# Mutating a nanobody against a Pseudomonas transcriptional regulator

The nanobody covered a mostly helical surface on a Pseudomonas transcriptional regulator, where hydrophobic side chains lay among polar and charged ones. Every structure and binding outcome here was computed, and none came from an assay.

Target sequence: MSMAMTSQQQVEYLIGQVNALVGQIKLAKNSKGELGRIQAAEQLGHLRGYLTSLEHGGLILQQDGGRLHAALDRYAHFLKGHA

Starting nanobody: QVQLQESGGGLVQAGGSLRLSCAASGGTLSRYNVAWFRQAPGKAREFAAGINAGDGSTDYEDSVKGRFTISRDNAKNTMYLQMNSLKPEDTAVYYCAANSKLPFDLLGVPSAYKYWGKGTQVTVSS

Structure prediction before any mutation:
Amino acid sequence: MSMAMTSQQQVEYLIGQVNALVGQIKLAKNSKGELGRIQAAEQLGHLRGYLTSLEHGGLILQQDGGRLHAALDRYAHFLKGHA
Amino acid sequence: QVQLQESGGGLVQAGGSLRLSCAASGGTLSRYNVAWFRQAPGKAREFAAGINAGDGSTDYEDSVKGRFTISRDNAKNTMYLQMNSLKPEDTAVYYCAANSKLPFDLLGVPSAYKYWGKGTQVTVSS
Repeated sequence: MSMAMTSQQQVEYLIGQVNALVGQIKLAKNSKGELGRIQAAEQLGHLRGYLTSLEHGGLILQQDGGRLHAALDRYAHFLKGHA
Repeated sequence: QVQLQESGGGLVQAGGSLRLSCAASGGTLSRYNVAWFRQAPGKAREFAAGINAGDGSTDYEDSVKGRFTISRDNAKNTMYLQMNSLKPEDTAVYYCAANSKLPFDLLGVPSAYKYWGKGTQVTVSS
């Protein structure tokens, strides 16, 4: 019996982790903590890789993938510009 | 679990107006990112308009800006899409969608929505 995630479950996982990342970024900005910023940047990198893997596997619509990349890029810019 | 039911679709002449409704039950709609998507035959679902759960800000697909207005009546737990100056290319099945876990930047991403209505047909004759 396989315990592997379905394509929909993988996309839902990504979306949930993006939502969690937004929370991490807000906490890092409020606390001014360098550790929080590093953790958010690391999570952002993980999510970029996860998204790319879903795109290569055909598990996410091209338009959805593009919009998610744009959101992650905005979060990266926010972390860099006003940390 | 929120359950969504669209209504208000129909046949209308080009230049006309329709108001779509999306009634919610089993959850308080104001706590959700909510959106209208549309799907023409043979095409993928496309974003039309959305409301962010956080600050209540709205976003629109460029092709409907200025013609469509999304709104929410919290007392009736209902979302609306006012569609004016309708064109034949607006012909589609219109779906309402919701998800309380969406980041505000993902209003226009169909795959990010967990709850969907069954759709209502809008047909705009030329």

Numbering runs sequentially along each chain, without an antibody scheme. The CDR3 loop made most of the starting contacts, and framework Glu61 added a salt bridge to target Arg67. All mutations were in the nanobody. Each mutant was built from and compared with the working design, meaning the best one so far.

## Lys101 to Asn, Asp105 to Asn, Gly108 to Thr

The backbones of Lys101 and Gly108 hydrogen bonded to target Asn19 and Arg67, respectively. Asp105 formed a salt bridge with target Arg74 and a hydrogen bond with Tyr75. Computed binding went down. The mutant had no reliable pose, so the responsible mutation could not be identified.

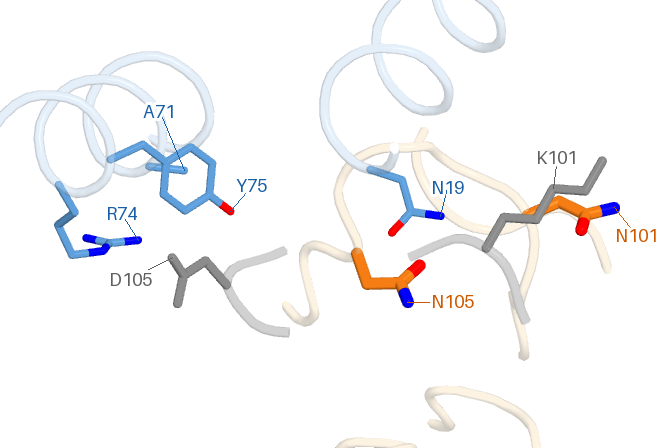
Asp105 to Asn and Lys101 to Asn overlaid on the earlier pose near target Asn19, Arg74 and Tyr75, with old side chains gray, new ones orange and target residues blue. Dashes in these pictures mark polar contacts in a single prediction; some don't hold up in repeat predictions, and the text doesn't count them.

## Phe104 to Met, Leu106 to Arg, Ser111 to Gly

Phe104 had no steady contact, Leu106 rested on target Ile15 and Leu68, and Ser111 hydrogen bonded to target Asp64. The modelled interaction got weaker, and placement became uncertain. Putting a charge on hydrophobic surface or removing the serine hydroxyl could each have contributed.

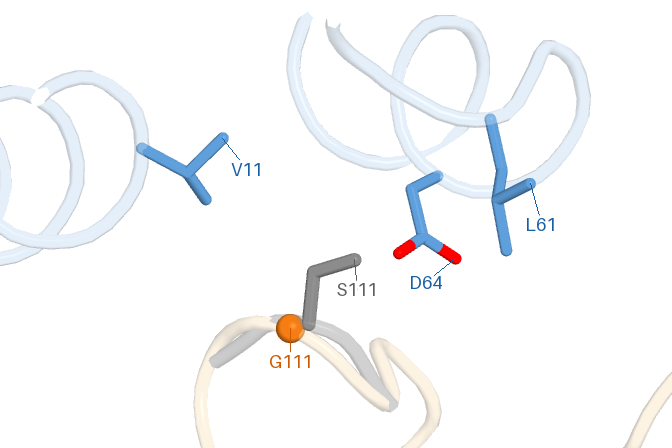
Ser111 to Gly overlaid on the earlier pose near target Val11, Leu61 and Asp64.

## Phe104 to Thr, Asp105 to Tyr, Gly108 to Leu

Phe104 lacked a regular partner, while Asp105 engaged target Arg74 and Tyr75, and Gly108 bonded to target Arg67. The combination was predicted to be harmful. Crowding by the larger residues was plausible, but there was no dependable pose to confirm it.

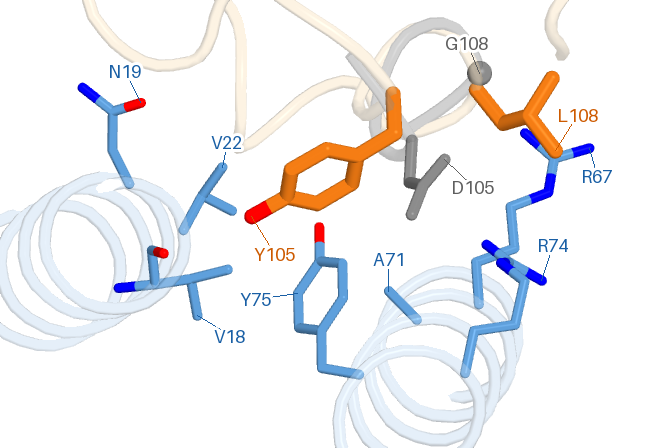
Asp105 to Tyr and Gly108 to Leu overlaid on the earlier pose near target Arg67, Arg74 and Tyr75.

## Leu106 to Trp

Leu106 lay against target Ile15 and Leu68. Predicted affinity hardly changed. Tryptophan kept both partners and reached target Leu14 and Val18, but nanobody Asp105 lost Tyr75 and Ala112 lost Ile15. Those losses may have offset the extra hydrophobic contact, and leucine stayed.

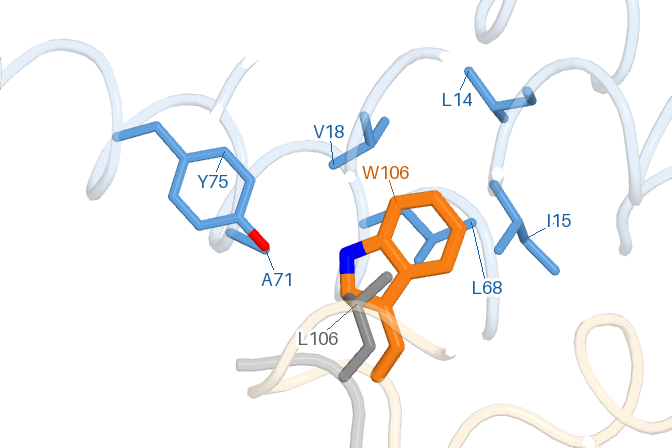
Leu106 to Trp among target Leu14, Ile15, Val18 and Leu68.

## Leu102 to Trp, Leu106 to Trp, Val109 to His

Leu102 grazed target Ile15 and Asn19, Leu106 met Ile15 and Leu68, and Val109 leaned on Asp64 and Arg67. This mutant was predicted to bind more weakly, with no convincing pose. Since Trp106 alone had been tolerated, the other mutations or the combined bulk were likelier causes.

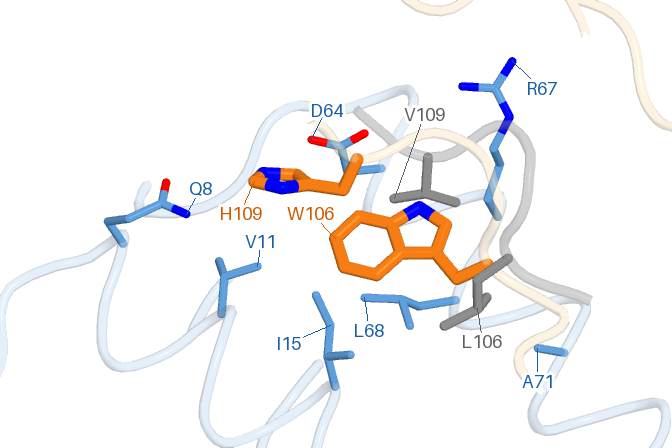
Leu106 to Trp and Val109 to His near target Ile15, Asp64, Arg67 and Leu68.

## Phe104 to Leu

Phe104 made no lasting contact with the target. The swap was predicted to be harmless but brought no gain. Leucine found no partner either, suggesting the ring mattered little here. It was not kept.

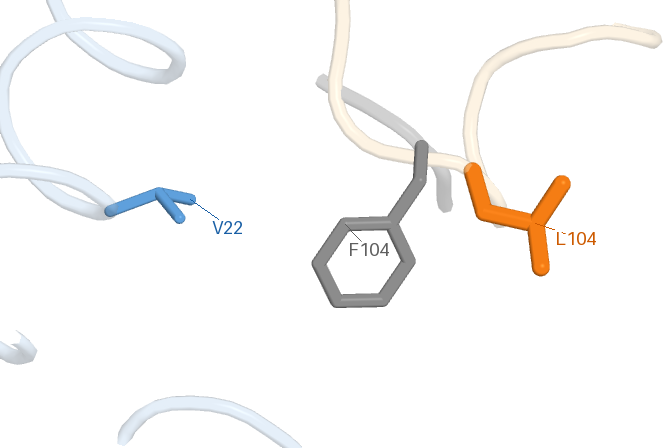
Phe104 to Leu near target Val22.

## Pro103 to Leu

Pro103 sat against target Asn19 and Val22. Predicted affinity decreased, and the nanobody could not be placed with confidence. Leucine's bulky, nonpolar side chain may have fitted poorly beside the polar Asn19.

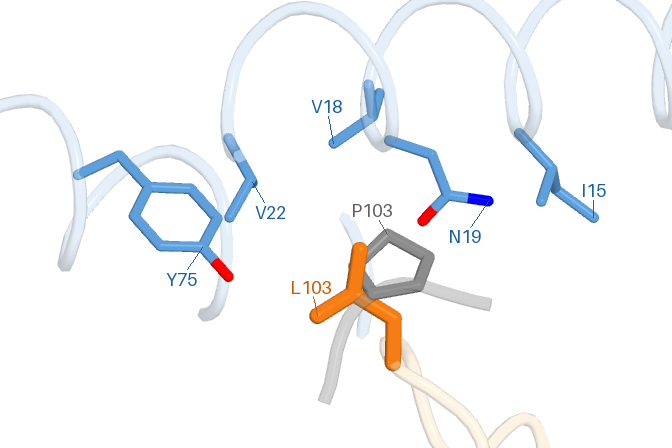
Pro103 to Leu near target Val18, Asn19 and Val22.

## Ala53 to Pro, Pro103 to Leu, Val109 to Phe

Ala53, in CDR2, had no steady contact. Pro103 touched target Asn19 and Val22, and Val109 touched Asp64 and Arg67. Computed binding went down, leaving no trustworthy pose. Leu103 had done that alone, so little could be learned about the other mutations.

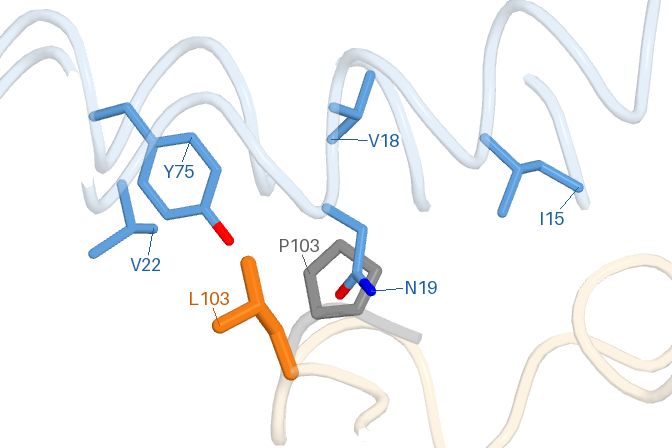
Pro103 to Leu, from the combined mutant, near target Asn19 and Val22.

## Ala112 to Arg

The methyl group of Ala112 rested on target Ile15. The modelled interaction got weaker. No pose was well supported, but a long, charged side chain may have been hard to accommodate against that isoleucine.

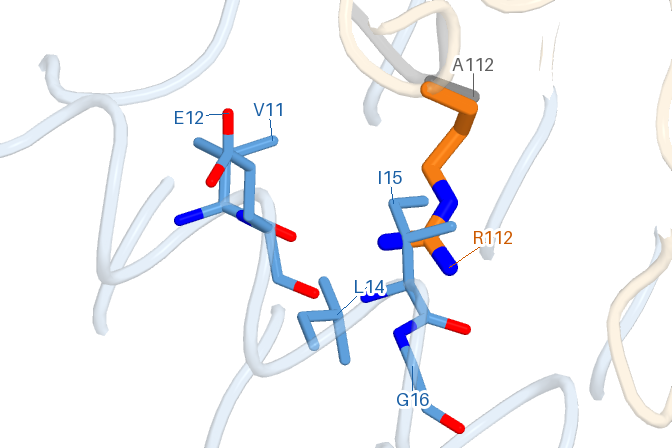
Ala112 to Arg overlaid on the earlier pose near target Val11, Glu12 and Ile15.

## Asn52 to Leu

Asn52, in CDR2, had no consistent target partner. Computed binding went up, and this mutant became the working design. Leucine made no steady contact either, although nanobody Lys114 now touched target Glu12. The contacts did not explain the gain, which may have come indirectly through loop shape.

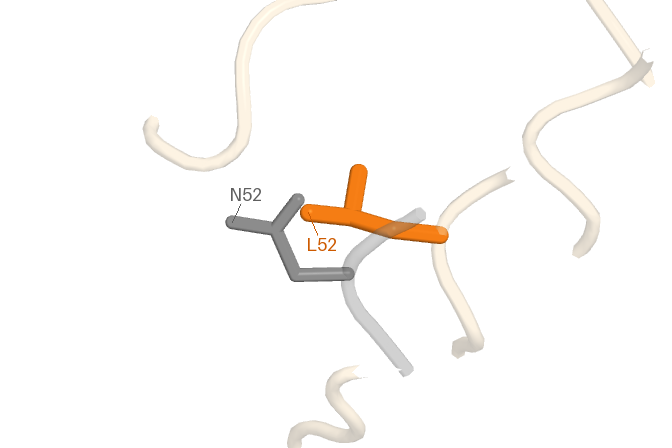
Asn52 to Leu, with no target residue close enough to draw.

## Pro103 to Gly, Asp105 to Ile, Pro110 to Ser

Pro103 contacted target Asn19 and Val22, Asp105 bonded to Arg74 and Tyr75, and Pro110 lay on Asp64. Predicted affinity increased, and all three mutations were carried forward.

The Gly103 backbone hydrogen bonded to target Asn19, Ile105 lay across Ala71, Arg74 and Tyr75, and Ser110 bonded to Asp64 through backbone and side chain. Framework Phe47 picked up target Gln63 and Arg67, while nanobody Leu106 lost Leu68 and Lys114 lost Glu12. Proline has no backbone NH to donate, so replacing it may have enabled the new bonds, though no single mutation could be credited.

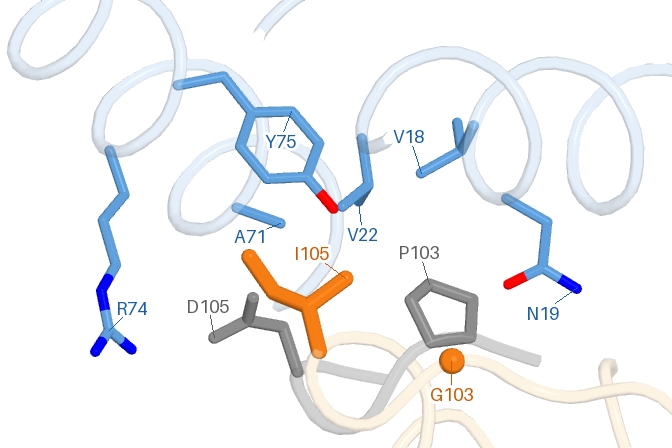
Asp105 to Ile and Pro103 to Gly near target Asn19, Val22, Ala71, Arg74 and Tyr75.

## Ala112 to Asp

Ala112 now only brushed target Ile15. Computed binding stayed about level, so alanine remained. Aspartate skimmed Ile15 and Asn19, and the pose shifted. Nanobody Phe104 gained target Val22, Gly23 and Lys26, while backbone bonds to Asn19 and Gln63 disappeared, apparently an even trade.

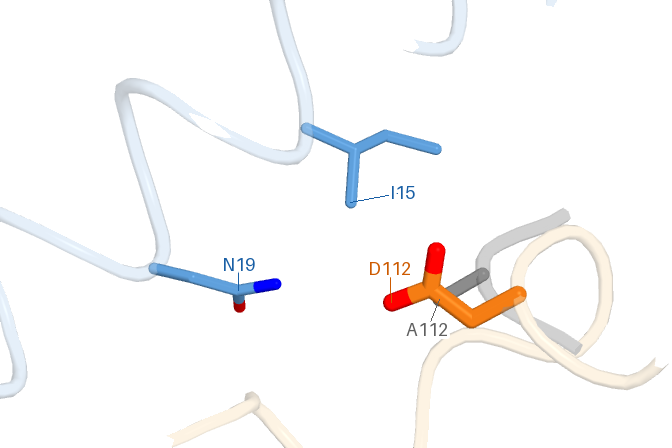
Ala112 to Asp near target Ile15 and Asn19.

## Ile105 to Glu

Ile105 spanned target Ala71, Arg74 and Tyr75. The mutant was predicted to bind more tightly and became the working design. Glutamate lay against target Val22 and Arg74. Its negative charge may have suited the nearby arginine, although no salt bridge appeared.

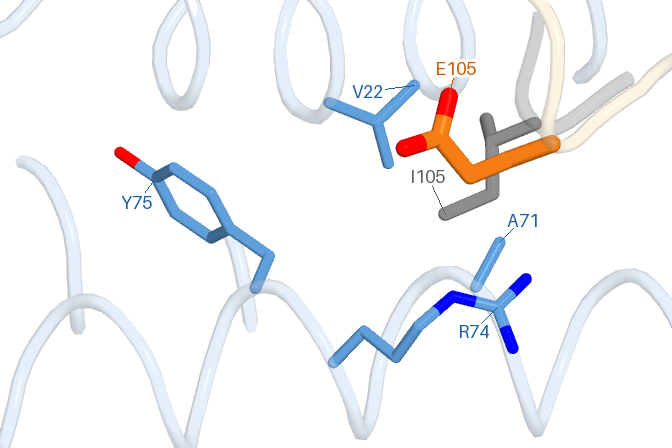
Ile105 to Glu among target Val22, Ala71, Arg74 and Tyr75.

## Ala112 to Tyr

Ala112 was in marginal contact with target Ile15. Predicted affinity decreased sharply. Tyrosine pressed against Ile15, the backbone bond to target Asn19 moved from nanobody Lys101 to Leu102, and Glu105 gained contact with Ala71 and Tyr75. These changes did not account for so large a drop. Still, arginine had also hurt and the smaller aspartate had not, suggesting a size limit.

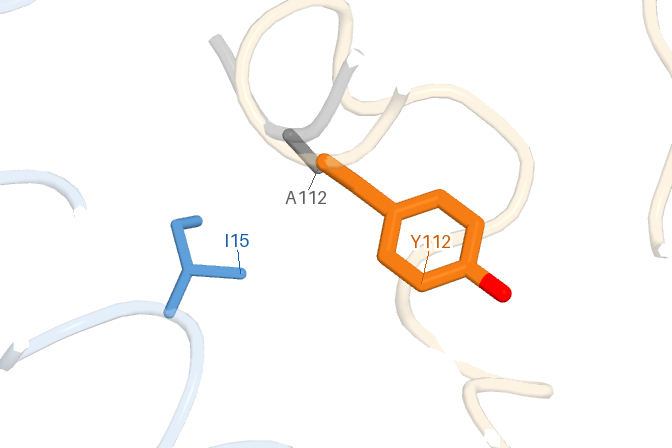
Ala112 to Tyr beside target Ile15.

## Ser110 to Val

Ser110 held target Asp64 through both backbone and hydroxyl. The modelled interaction was essentially unchanged, and serine stayed. Valine kept the backbone bond and touched target Leu61, while the bond to target Gln63 passed from nanobody Phe47 to Arg45. The hydroxyl therefore seemed replaceable, with the backbone bond common to both residues.

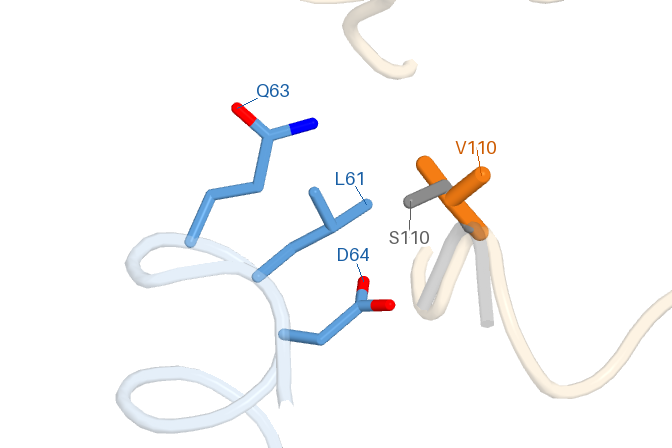
Ser110 to Val near target Leu61, Gln63 and Asp64.

## Gly103 to Asn

Gly103 offered target Asn19 only a backbone hydrogen bond. The mutation was predicted to be helpful and joined the working design. Asparagine kept that bond, added bonds to the backbone and side chain of Asn19, and touched target Val22. Its amide can both donate and accept hydrogen bonds, which probably explained why it suited a position where the similarly sized leucine had not.

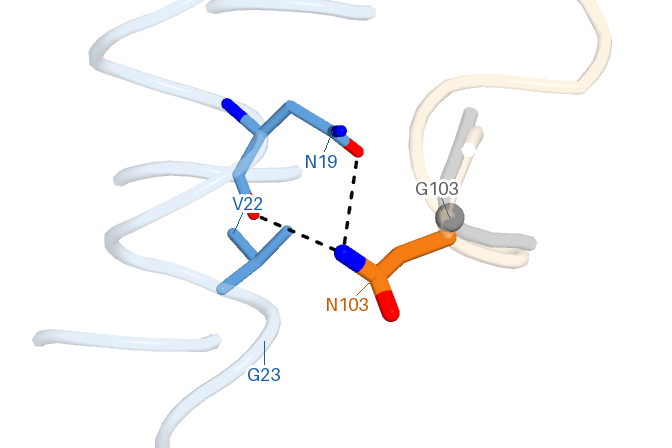
Gly103 to Asn near target Asn19, Val22 and Gly23.

## Asn33 to Asp

Asn33, in CDR1, had no regular target contact. Predicted affinity held steady, and the mutation was dropped. Aspartate likewise found no partner, and nanobody Glu105 merely exchanged target Val22 for Tyr75.

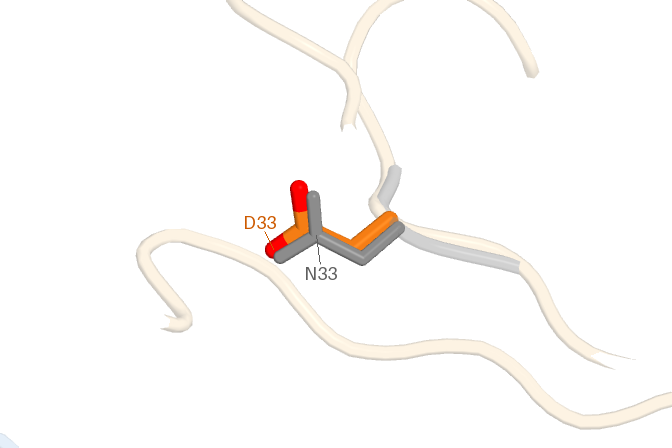
Asn33 to Asp, with no target residue within drawing range.

## Asn103 to Pro, Glu105 to Asp, Ser111 to Arg

Asn103 bonded to target Asn19 and touched Val22, Glu105 lay on Val22, Ala71 and Arg74, and Ser111 bonded to Asp64. Computed binding went down steeply.

Pro103 only rested against target Asn19, and nanobody Lys101 lost its bond there too. Asp105 regained its original bonds to target Arg74 and Tyr75. Arg111 reached target Gln8, Val11 and Leu59, keeping the backbone bond to Asp64 but losing the side-chain one. Nanobody Leu106 moved from Asn19 to target Ile15, Val18 and Leu68. The lost hydrogen bonds may have outweighed these gains, though the mutations could not be separated.

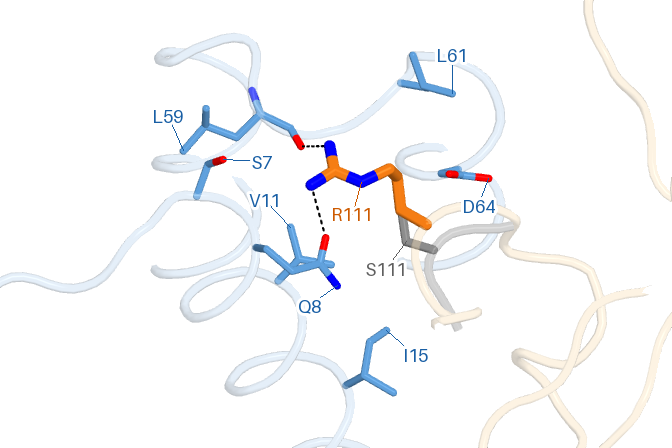
Ser111 to Arg near target Gln8, Val11, Leu59 and Asp64.

## Gly108 to Leu

Gly108 hydrogen bonded through its backbone to target Arg67. This mutant was predicted to bind more weakly. Leucine touched Arg67 without that bond, and nanobody Phe47, Lys101 and Glu105 lost contact with Arg67, Asn19 and Val22, respectively. The loop may have needed glycine's small size or flexibility, consistent with the earlier combinations containing Thr108 or Leu108.

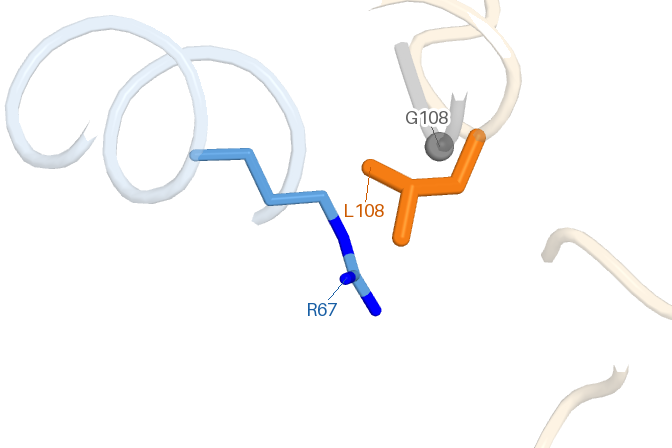
Gly108 to Leu beside target Arg67.

## The final design and what the target favored

The best design carried Asn52 to Leu, Pro103 to Asn, Asp105 to Glu and Pro110 to Ser. It was predicted to bind far more tightly than the starting nanobody, with a confidently modelled interface.

Final nanobody: QVQLQESGGGLVQAGGSLRLSCAASGGTLSRYNVAWFRQAPGKAREFAAGILAGDGSTDYEDSVKGRFTISRDNAKNTMYLQMNSLKPEDTAVYYCAANSKLNFELLGVSSAYKYWGKGTQVTVSS

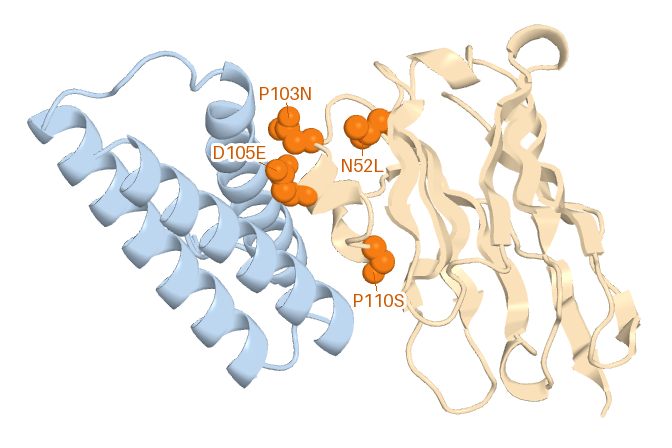
The final complex, with the target pale blue, the nanobody pale orange and side chains that differ from the start as orange spheres.

The predictions favored a CDR3 that hydrogen bonded to target Asn19, Asp64 and Arg67. Asn19 was best served by an amide at nanobody position 103, supported by the Lys101 backbone. Asp64 paired with Ser111 and the backbone of position 110, where serine and valine did equally well. Arg67 was held by the Gly108 backbone, Val109, and framework Phe47 and Glu61, which also bonded to target Gln63. Glutamate was preferred over isoleucine at 105, beside target Val22 and Arg74. Leucine was favored at 52, for unclear reasons.

The predictions argued against leucine at 103, giving up glycine at 108, and large side chains at 112. Extra hydrophobic contact at 106 brought no computed gain.